# Mutating a nanobody against 8-oxo-dGTP diphosphatase

Target, 8-oxo-dGTP diphosphatase from Gammaproteobacteria: MISVVAAIALRDGQVMVARRAIGQRQAGLWEFPGGKVEAGESDAQALARELHEELNVAAIIGEEFARTQYDYADGSIELIGLFTELPDLEYVLSVHDQIDWLPIGHLAMVELAPADVALAQQLMQRFA

Starting nanobody, numbered sequentially rather than by an antibody scheme: QVQLVESGGGLVQAGGSLRLSCAASGSFLANEDMGWYRQAPGKQRELVAAIGYYGKTIYADSVKGRFTLSRDNAKNTVYLQMNSLKPEDTAVYYCNVESLNDYWGQGTQVTVSS

The two are predicted to dock like this:
């Protein structure tokens, strides 16, 4: 089972989601930005690295919100949501083509990557 | 283990048609991202067409209206119908399946003569 970290960035009742760009894995689907935890990294270190790589930002990584499991045809991941503080600036995107801040209850209205659905459901249950 | 076998490439005159097939072996779910990429000499591999988790299809702008992607889940096969072919469509075409890992076929050559 592979560990994957994801940013739960909350601001004024809204949460950040990012849409994967054409030519990327799961293009056109929305996700909480993040990536795989590498050997020797903590969850927080991995998320900070991924946000720097994907959004070119220095984020403050907070406590774990939740963990969910997603099963692909050829293996499973554990998706670990970490509360995240992002600076109020324009991000420089690399693997995404759009960032949006959605009211948490609106997460049910967007096409999320399948692995992110359970985490989004937990967010809606807790905060919406 | 997932293995992908492409077929249907070849030489065709401009304006002609070809149908590419990609048969997958092993575990293969209807919901996995599947598609076709191509690579022309001296160029980067580029997405041609893909069908994803919710059945959403996407196409590169250069092929919209000419190419159609379809999937036959009973046969674990995806097809790329290529119509109105142009010399600039000449490339090696690769089938791709994206699960937790990425799987690629060996590639099939498509050559469009003027």

Every structure and every verdict on binding here comes from computation, not measurement.

## p.Phe28Ile

Phe28, in the binder's CDR1, has no consistent contact with the target. Isoleucine is predicted to be neutral, so the starting design remains the current lead. Ile28 only grazes target Ala73, probably too little to matter.

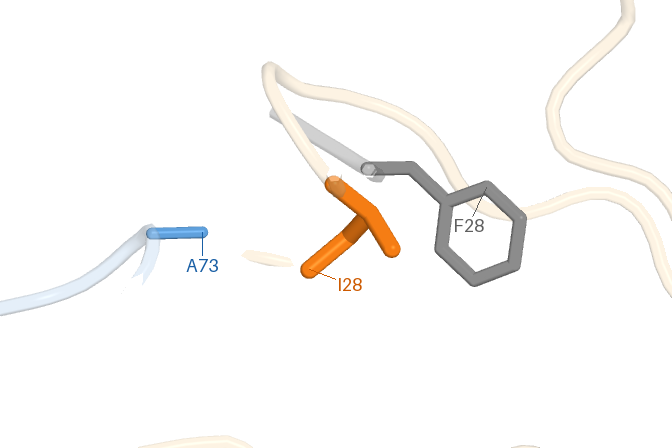
p.Phe28Ile near target Ala73, with the old side chain gray, the new one orange and the target blue. Here and below, any dashes link polar atoms that lie close in one sampled model; some don't hold up in repeat predictions, and the text doesn't count them.

## p.Tyr54Arg, p.Ser99Leu and p.Asn101Tyr

In CDR2, Tyr54 rests against target Leu29 and Glu111 and hydrogen-bonds to the Leu112 backbone. In CDR3, Ser99 hydrogen-bonds to target Arg25, Ala73 and Asp74, while Asn101 also bonds to that aspartate.

Predicted binding is much weaker. The mutant cannot be placed reliably, so no single mutation can be blamed, though disturbing the bonds around target Asp74 may contribute.

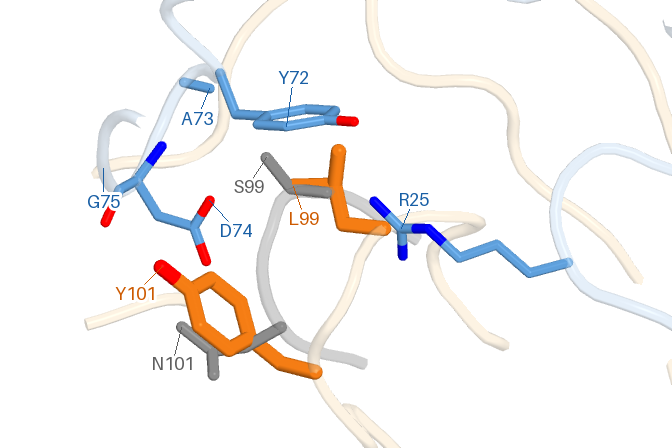
p.Ser99Leu and p.Asn101Tyr overlaid on the earlier pose, near target Arg25, Ala73 and Asp74.

## p.Glu32Leu

Binder Glu32 touches target Ala73 and hydrogen-bonds to its backbone. Leucine leaves predicted binding about the same and is not kept. That bond disappears, as does one from binder Asp33 to target Gln26, suggesting that neither is essential.

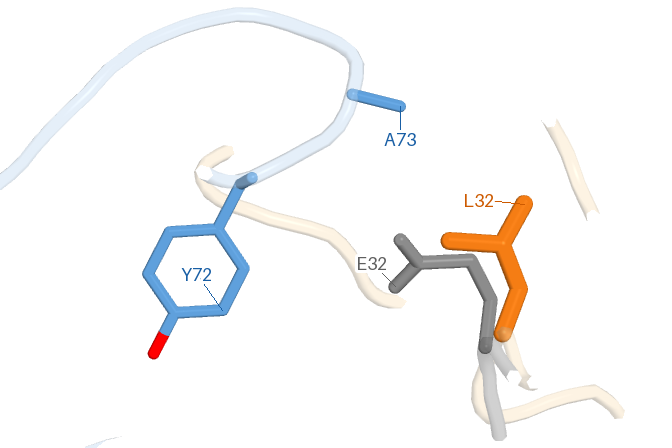
p.Glu32Leu beside target Tyr72 and Ala73.

## p.Leu100Ile

Leu100 in CDR3 nestles against target Ile2, Tyr72 and Gly75, with its backbone bonded to Asp74. The swap is computed to be unfavorable.

Ile100 keeps those partners and also reaches target Ser76 and Ile77, but binder Ser99 loses its bond to target Ala73. Branching closer to the backbone may shift the loop, offsetting the extra contact.

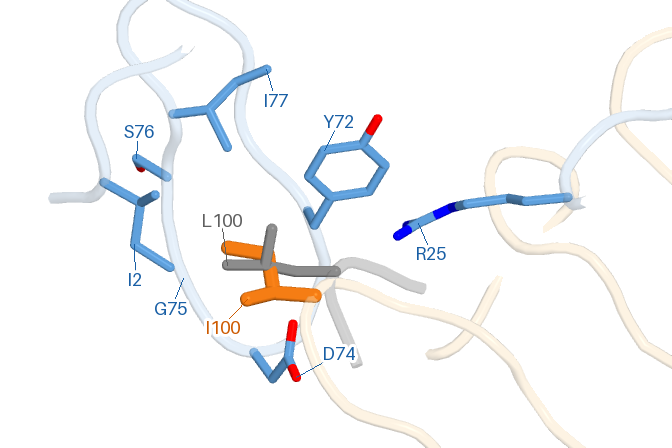
p.Leu100Ile among target Ile2, Tyr72, Gly75 and Ile77.

## p.Ser27Asp

Ser27 in CDR1 just brushes target Ala73. Aspartate is predicted to be neutral and is left behind. Its contact is equally faint, so the added charge probably faces mostly solvent.

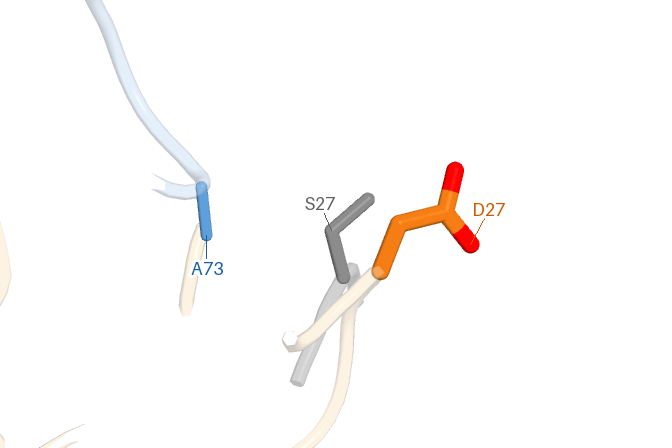
p.Ser27Asp near target Ala73.

## p.Phe28Ile, p.Asp33Tyr and p.Ser99Leu

Binder Phe28 has no regular partner, while Asp33 touches target Gln26 and bonds to its backbone. Binder Ser99 bonds to target Arg25, Ala73 and Asp74. Predicted binding is much stronger, and this triple mutant becomes the current lead.

Tyr33 lies against target Gln26 and Leu29 and hydrogen-bonds to the Ala27 backbone. Leu99 keeps the backbone bond to target Arg25 and trades serine's other bonds for packing against Tyr72 and Asp74. Nearby, binder Tyr53 and Glu98 gain bonds to target Gln26, while binder Glu32 loses its bond to Ala73.

Ile28 still makes no lasting contact and was neutral alone. The gain therefore probably comes from larger side chains covering nonpolar surface at positions 33 and 99, in unknown shares.

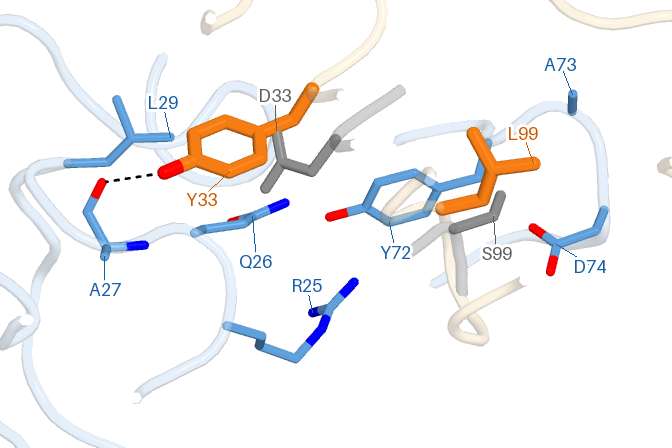
p.Asp33Tyr and p.Ser99Leu with target Gln26, Ala27, Leu29, Tyr72 and Asp74.

## p.Ile58Met

Ile58 in CDR2 lightly touches target Ile22, Ala27 and Gly28. Methionine is predicted to be deleterious. It settles against target Ala27, so the contacts offer no clear explanation.

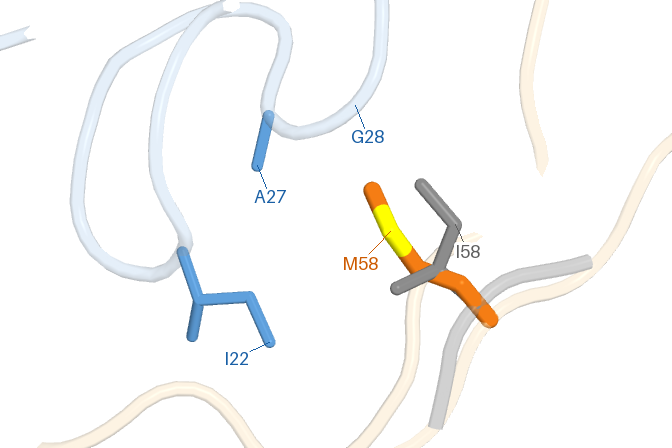
p.Ile58Met beside target Ile22, Ala27 and Gly28.

## p.Leu100Phe and p.Tyr103Thr

Binder Leu100 sits against target Ile2, Tyr72 and Gly75, and binder Tyr103 both touches and hydrogen-bonds to target Asp74. The pair is computed to be strongly unfavorable. No trustworthy complex emerges. Phenylalanine may fit poorly, or threonine may be too short to reach the aspartate.

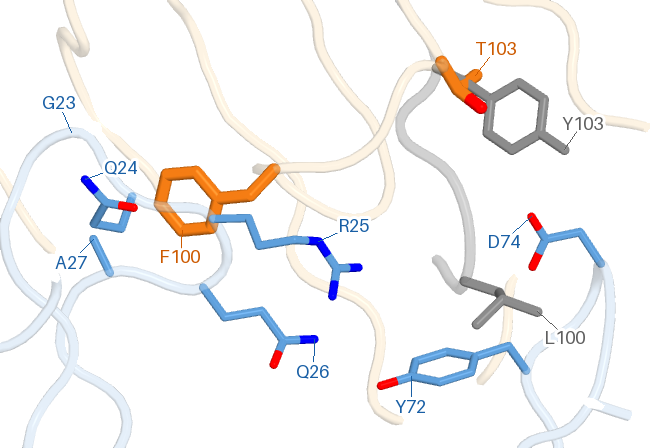
p.Leu100Phe and p.Tyr103Thr overlaid on the earlier pose, near target Arg25, Tyr72 and Asp74.

## p.Leu99Phe and p.Leu100Gly

Both binder leucines contact target Tyr72, with Leu99 also against Asp74 and Leu100 against Ile2 and Gly75. Replacing them makes predicted binding far weaker and leaves the pose uncertain. Glycine removes a hydrophobic side chain and loosens the backbone, which a neighboring ring presumably cannot make up for.

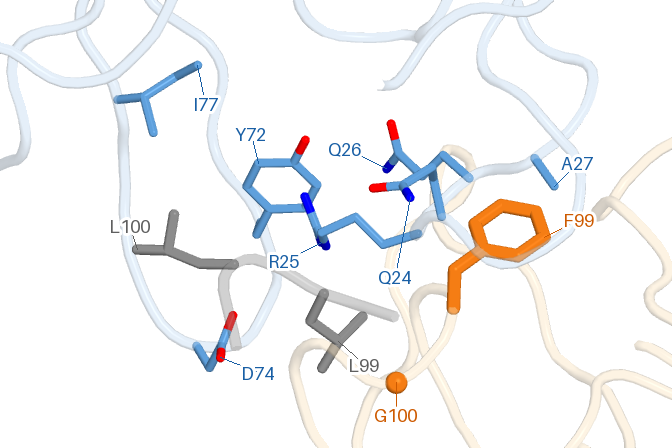
p.Leu99Phe and p.Leu100Gly overlaid on the earlier pose, near target Tyr72, Asp74 and Ile77.

## p.Tyr33Phe and p.Tyr54Arg

Binder Tyr33 contacts target Gln26 and Leu29 and bonds to the Ala27 backbone. Binder Tyr54 contacts target Glu111 and Leu112, bonding to the latter's backbone. This mutant's predicted binding is weaker.

Phe33 keeps the packing but has no hydroxyl to bond with, and Arg54 only skims target Val110 and Glu111. Binder Tyr53 also loses its hold on target Gln26 and Leu29. Either mutation could be responsible.

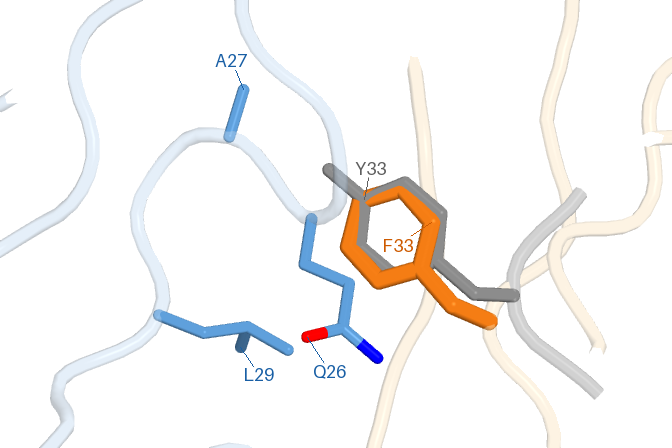
p.Tyr33Phe with target Gln26, Ala27 and Leu29.

## p.Leu100Ser

Here the only change is to the binder leucine facing target Ile2, Tyr72 and Gly75. Serine is predicted to be highly deleterious, and the model finds no dependable placement. A small polar side chain probably cannot cover this largely nonpolar patch.

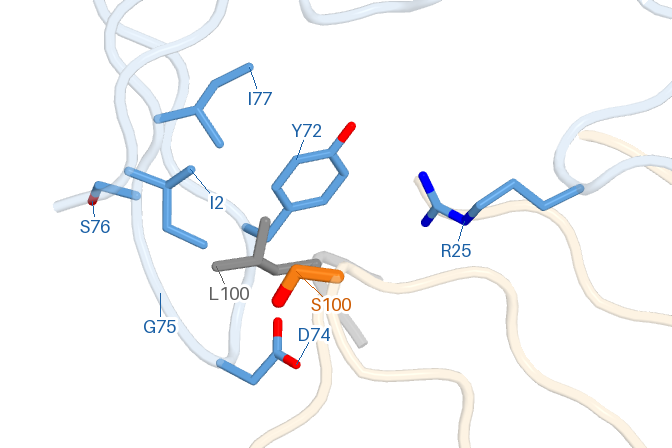
p.Leu100Ser overlaid on the earlier pose, among target Ile2, Tyr72 and Ile77.

## p.Tyr33Asn

Binder Tyr33 spans target Gln26, Ala27 and Leu29. Asparagine is computed to be unfavorable. It hardly reaches Gln26 and Leu29 and misses the Ala27 bond, while binder Tyr53 again loses contacts. Polarity without reach seems insufficient here.

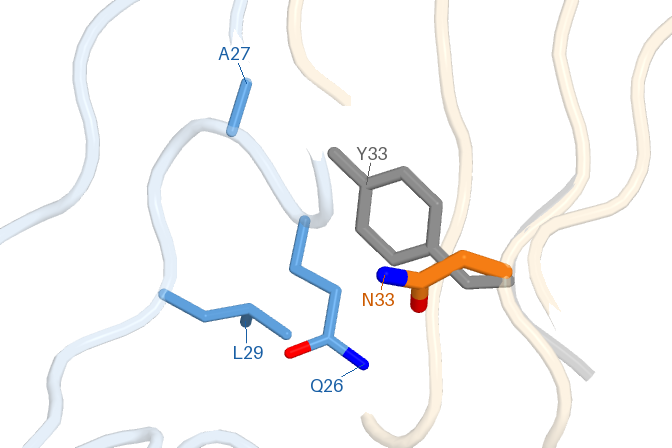
p.Tyr33Asn with target Gln26, Ala27 and Leu29.

## p.Gly52Ser

Gly52 in CDR2 makes no sustained contact with the target. With serine, predicted binding is stronger, and the mutation joins the current lead. Ser52 merely grazes target Leu29, which does little to explain the gain. It may instead restrict the loop's flexibility.

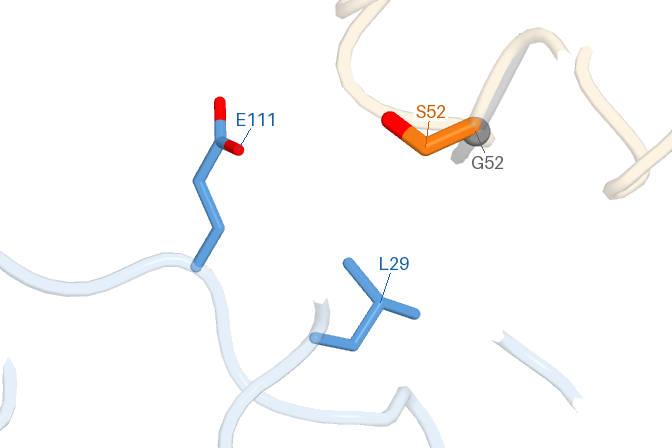
p.Gly52Ser near target Leu29 and Glu111.

## p.Tyr53Met and p.Tyr54Arg

Binder Tyr53 rests on target Pro114. Its neighbor Tyr54 contacts target Leu29, Glu111 and Leu112, with a bond to the Leu112 backbone. Together the mutations are predicted to be beneficial, and both are carried forward.

Met53 bridges target Leu29 and Pro114. Arg54 lies against target Glu111 and bonds to it through its own backbone, with no salt bridge modelled. Binder Ser52 gains a bond to that glutamate, while binder Lys56 loses its salt bridge to it. The binder's Leu100 backbone also gains a bond to target Arg25.

Arg54 appeared in two unfavorable mutants earlier, so its value may depend on neighbors such as Ser52 and Met53, or methionine may supply the gain.

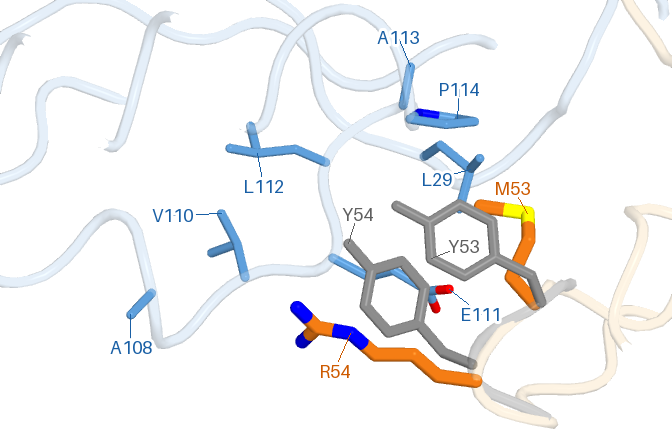
p.Tyr53Met and p.Tyr54Arg with target Leu29, Glu111, Leu112 and Pro114.

## p.Ser27Pro

Binder Ser27 still has only glancing contact with target Ala73. Predicted binding is essentially unchanged with proline, so serine stays. Pro27 is just as peripheral, which probably explains why such different residues are tolerated.

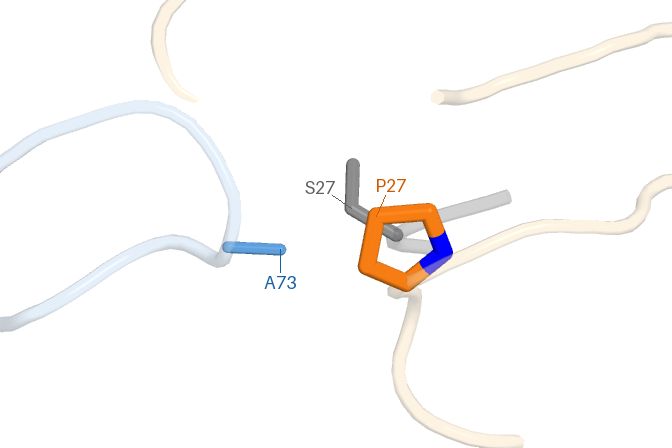
p.Ser27Pro near target Ala73.

## p.Arg54Phe, p.Leu100Val and p.Asp102Gly

Binder Arg54 contacts target Glu111, and binder Leu100 fits against target Ile2, Tyr72, Gly75 and Ile77. Asp102 in CDR3 forms a salt bridge with target Arg25.

The combination is computed to be very unfavorable. Its pose is too uncertain to read, but shortening residue 100 and removing the charge at 102 are both plausible causes.

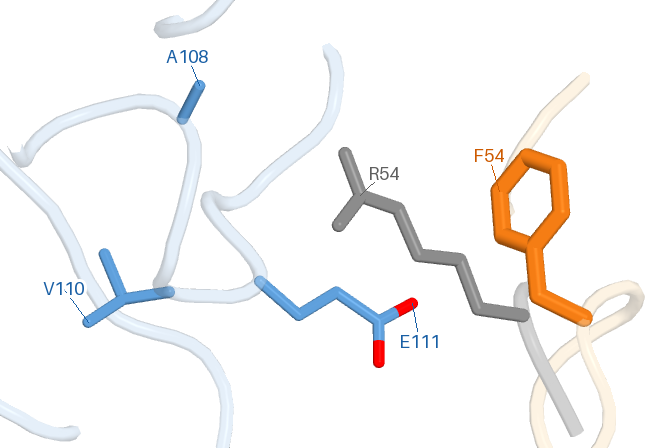
p.Arg54Phe overlaid on the earlier pose, near target Ala108, Val110 and Glu111.

## p.Tyr33Arg and p.Leu99Gly

Binder Tyr33 engages target Gln26, Ala27 and Leu29, while binder Leu99 presses against target Tyr72 and Asp74. Predicted binding is much weaker than for the current lead.

Arg33 keeps tyrosine's partners, but Gly99 retains only the backbone bond to target Arg25. Binder Met53 and Arg54 also lose contacts, though others form elsewhere. The missing leucine is a likely cause, but this pair does not isolate it.

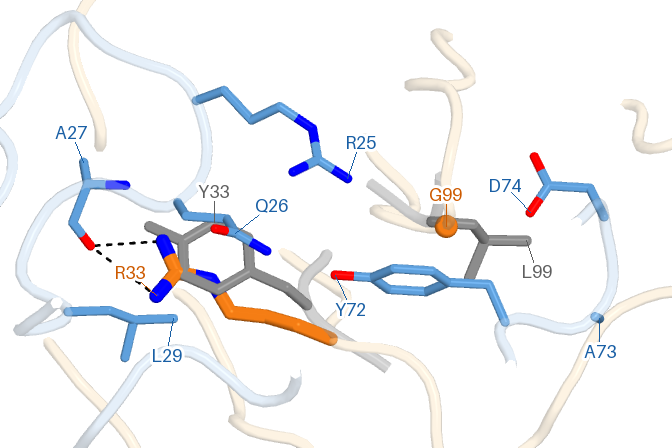
p.Tyr33Arg and p.Leu99Gly with target Arg25, Gln26, Leu29, Tyr72 and Asp74.

## The resulting design and what the target wants

The best design carries p.Phe28Ile, p.Asp33Tyr, p.Gly52Ser, p.Tyr53Met, p.Tyr54Arg and p.Ser99Leu. Its interface is modelled with confidence, and its predicted binding is much stronger than the starting nanobody's.

Final sequence: QVQLVESGGGLVQAGGSLRLSCAASGSILANEYMGWYRQAPGKQRELVAAISMRGKTIYADSVKGRFTLSRDNAKNTVYLQMNSLKPEDTAVYYCNVELLNDYWGQGTQVTVSS

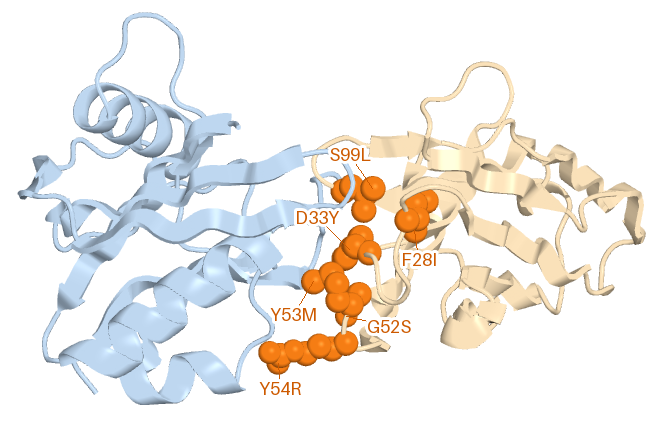
The final complex, with the target pale blue, the binder pale orange and side chains that differ from the start as orange spheres.

In CDR3, the predictions favor leucines at 99 and 100 against the target patch around Tyr72. Polar contacts flank them: binder Asn101 and Tyr103 bond to target Asp74, binder Glu98 to the target's Gln26 backbone, and binder Asp102 to target Arg25. None of these polar residues was varied alone.

At binder position 33, they favor tyrosine, which both packs against target Leu29 and reaches the Ala27 backbone. In CDR2, they favor a small polar Ser52, a flexible hydrophobic Met53 and Arg54 as a set facing target Leu29, Glu111 and Pro114, with isoleucine kept at 58.

The changes tried alone at binder positions 27, 28 and 32 make little predicted difference. The ones to avoid are asparagine at 33, methionine at 58, combinations that put glycine into CDR3, and especially replacements of Leu100, where even isoleucine weakens predicted binding.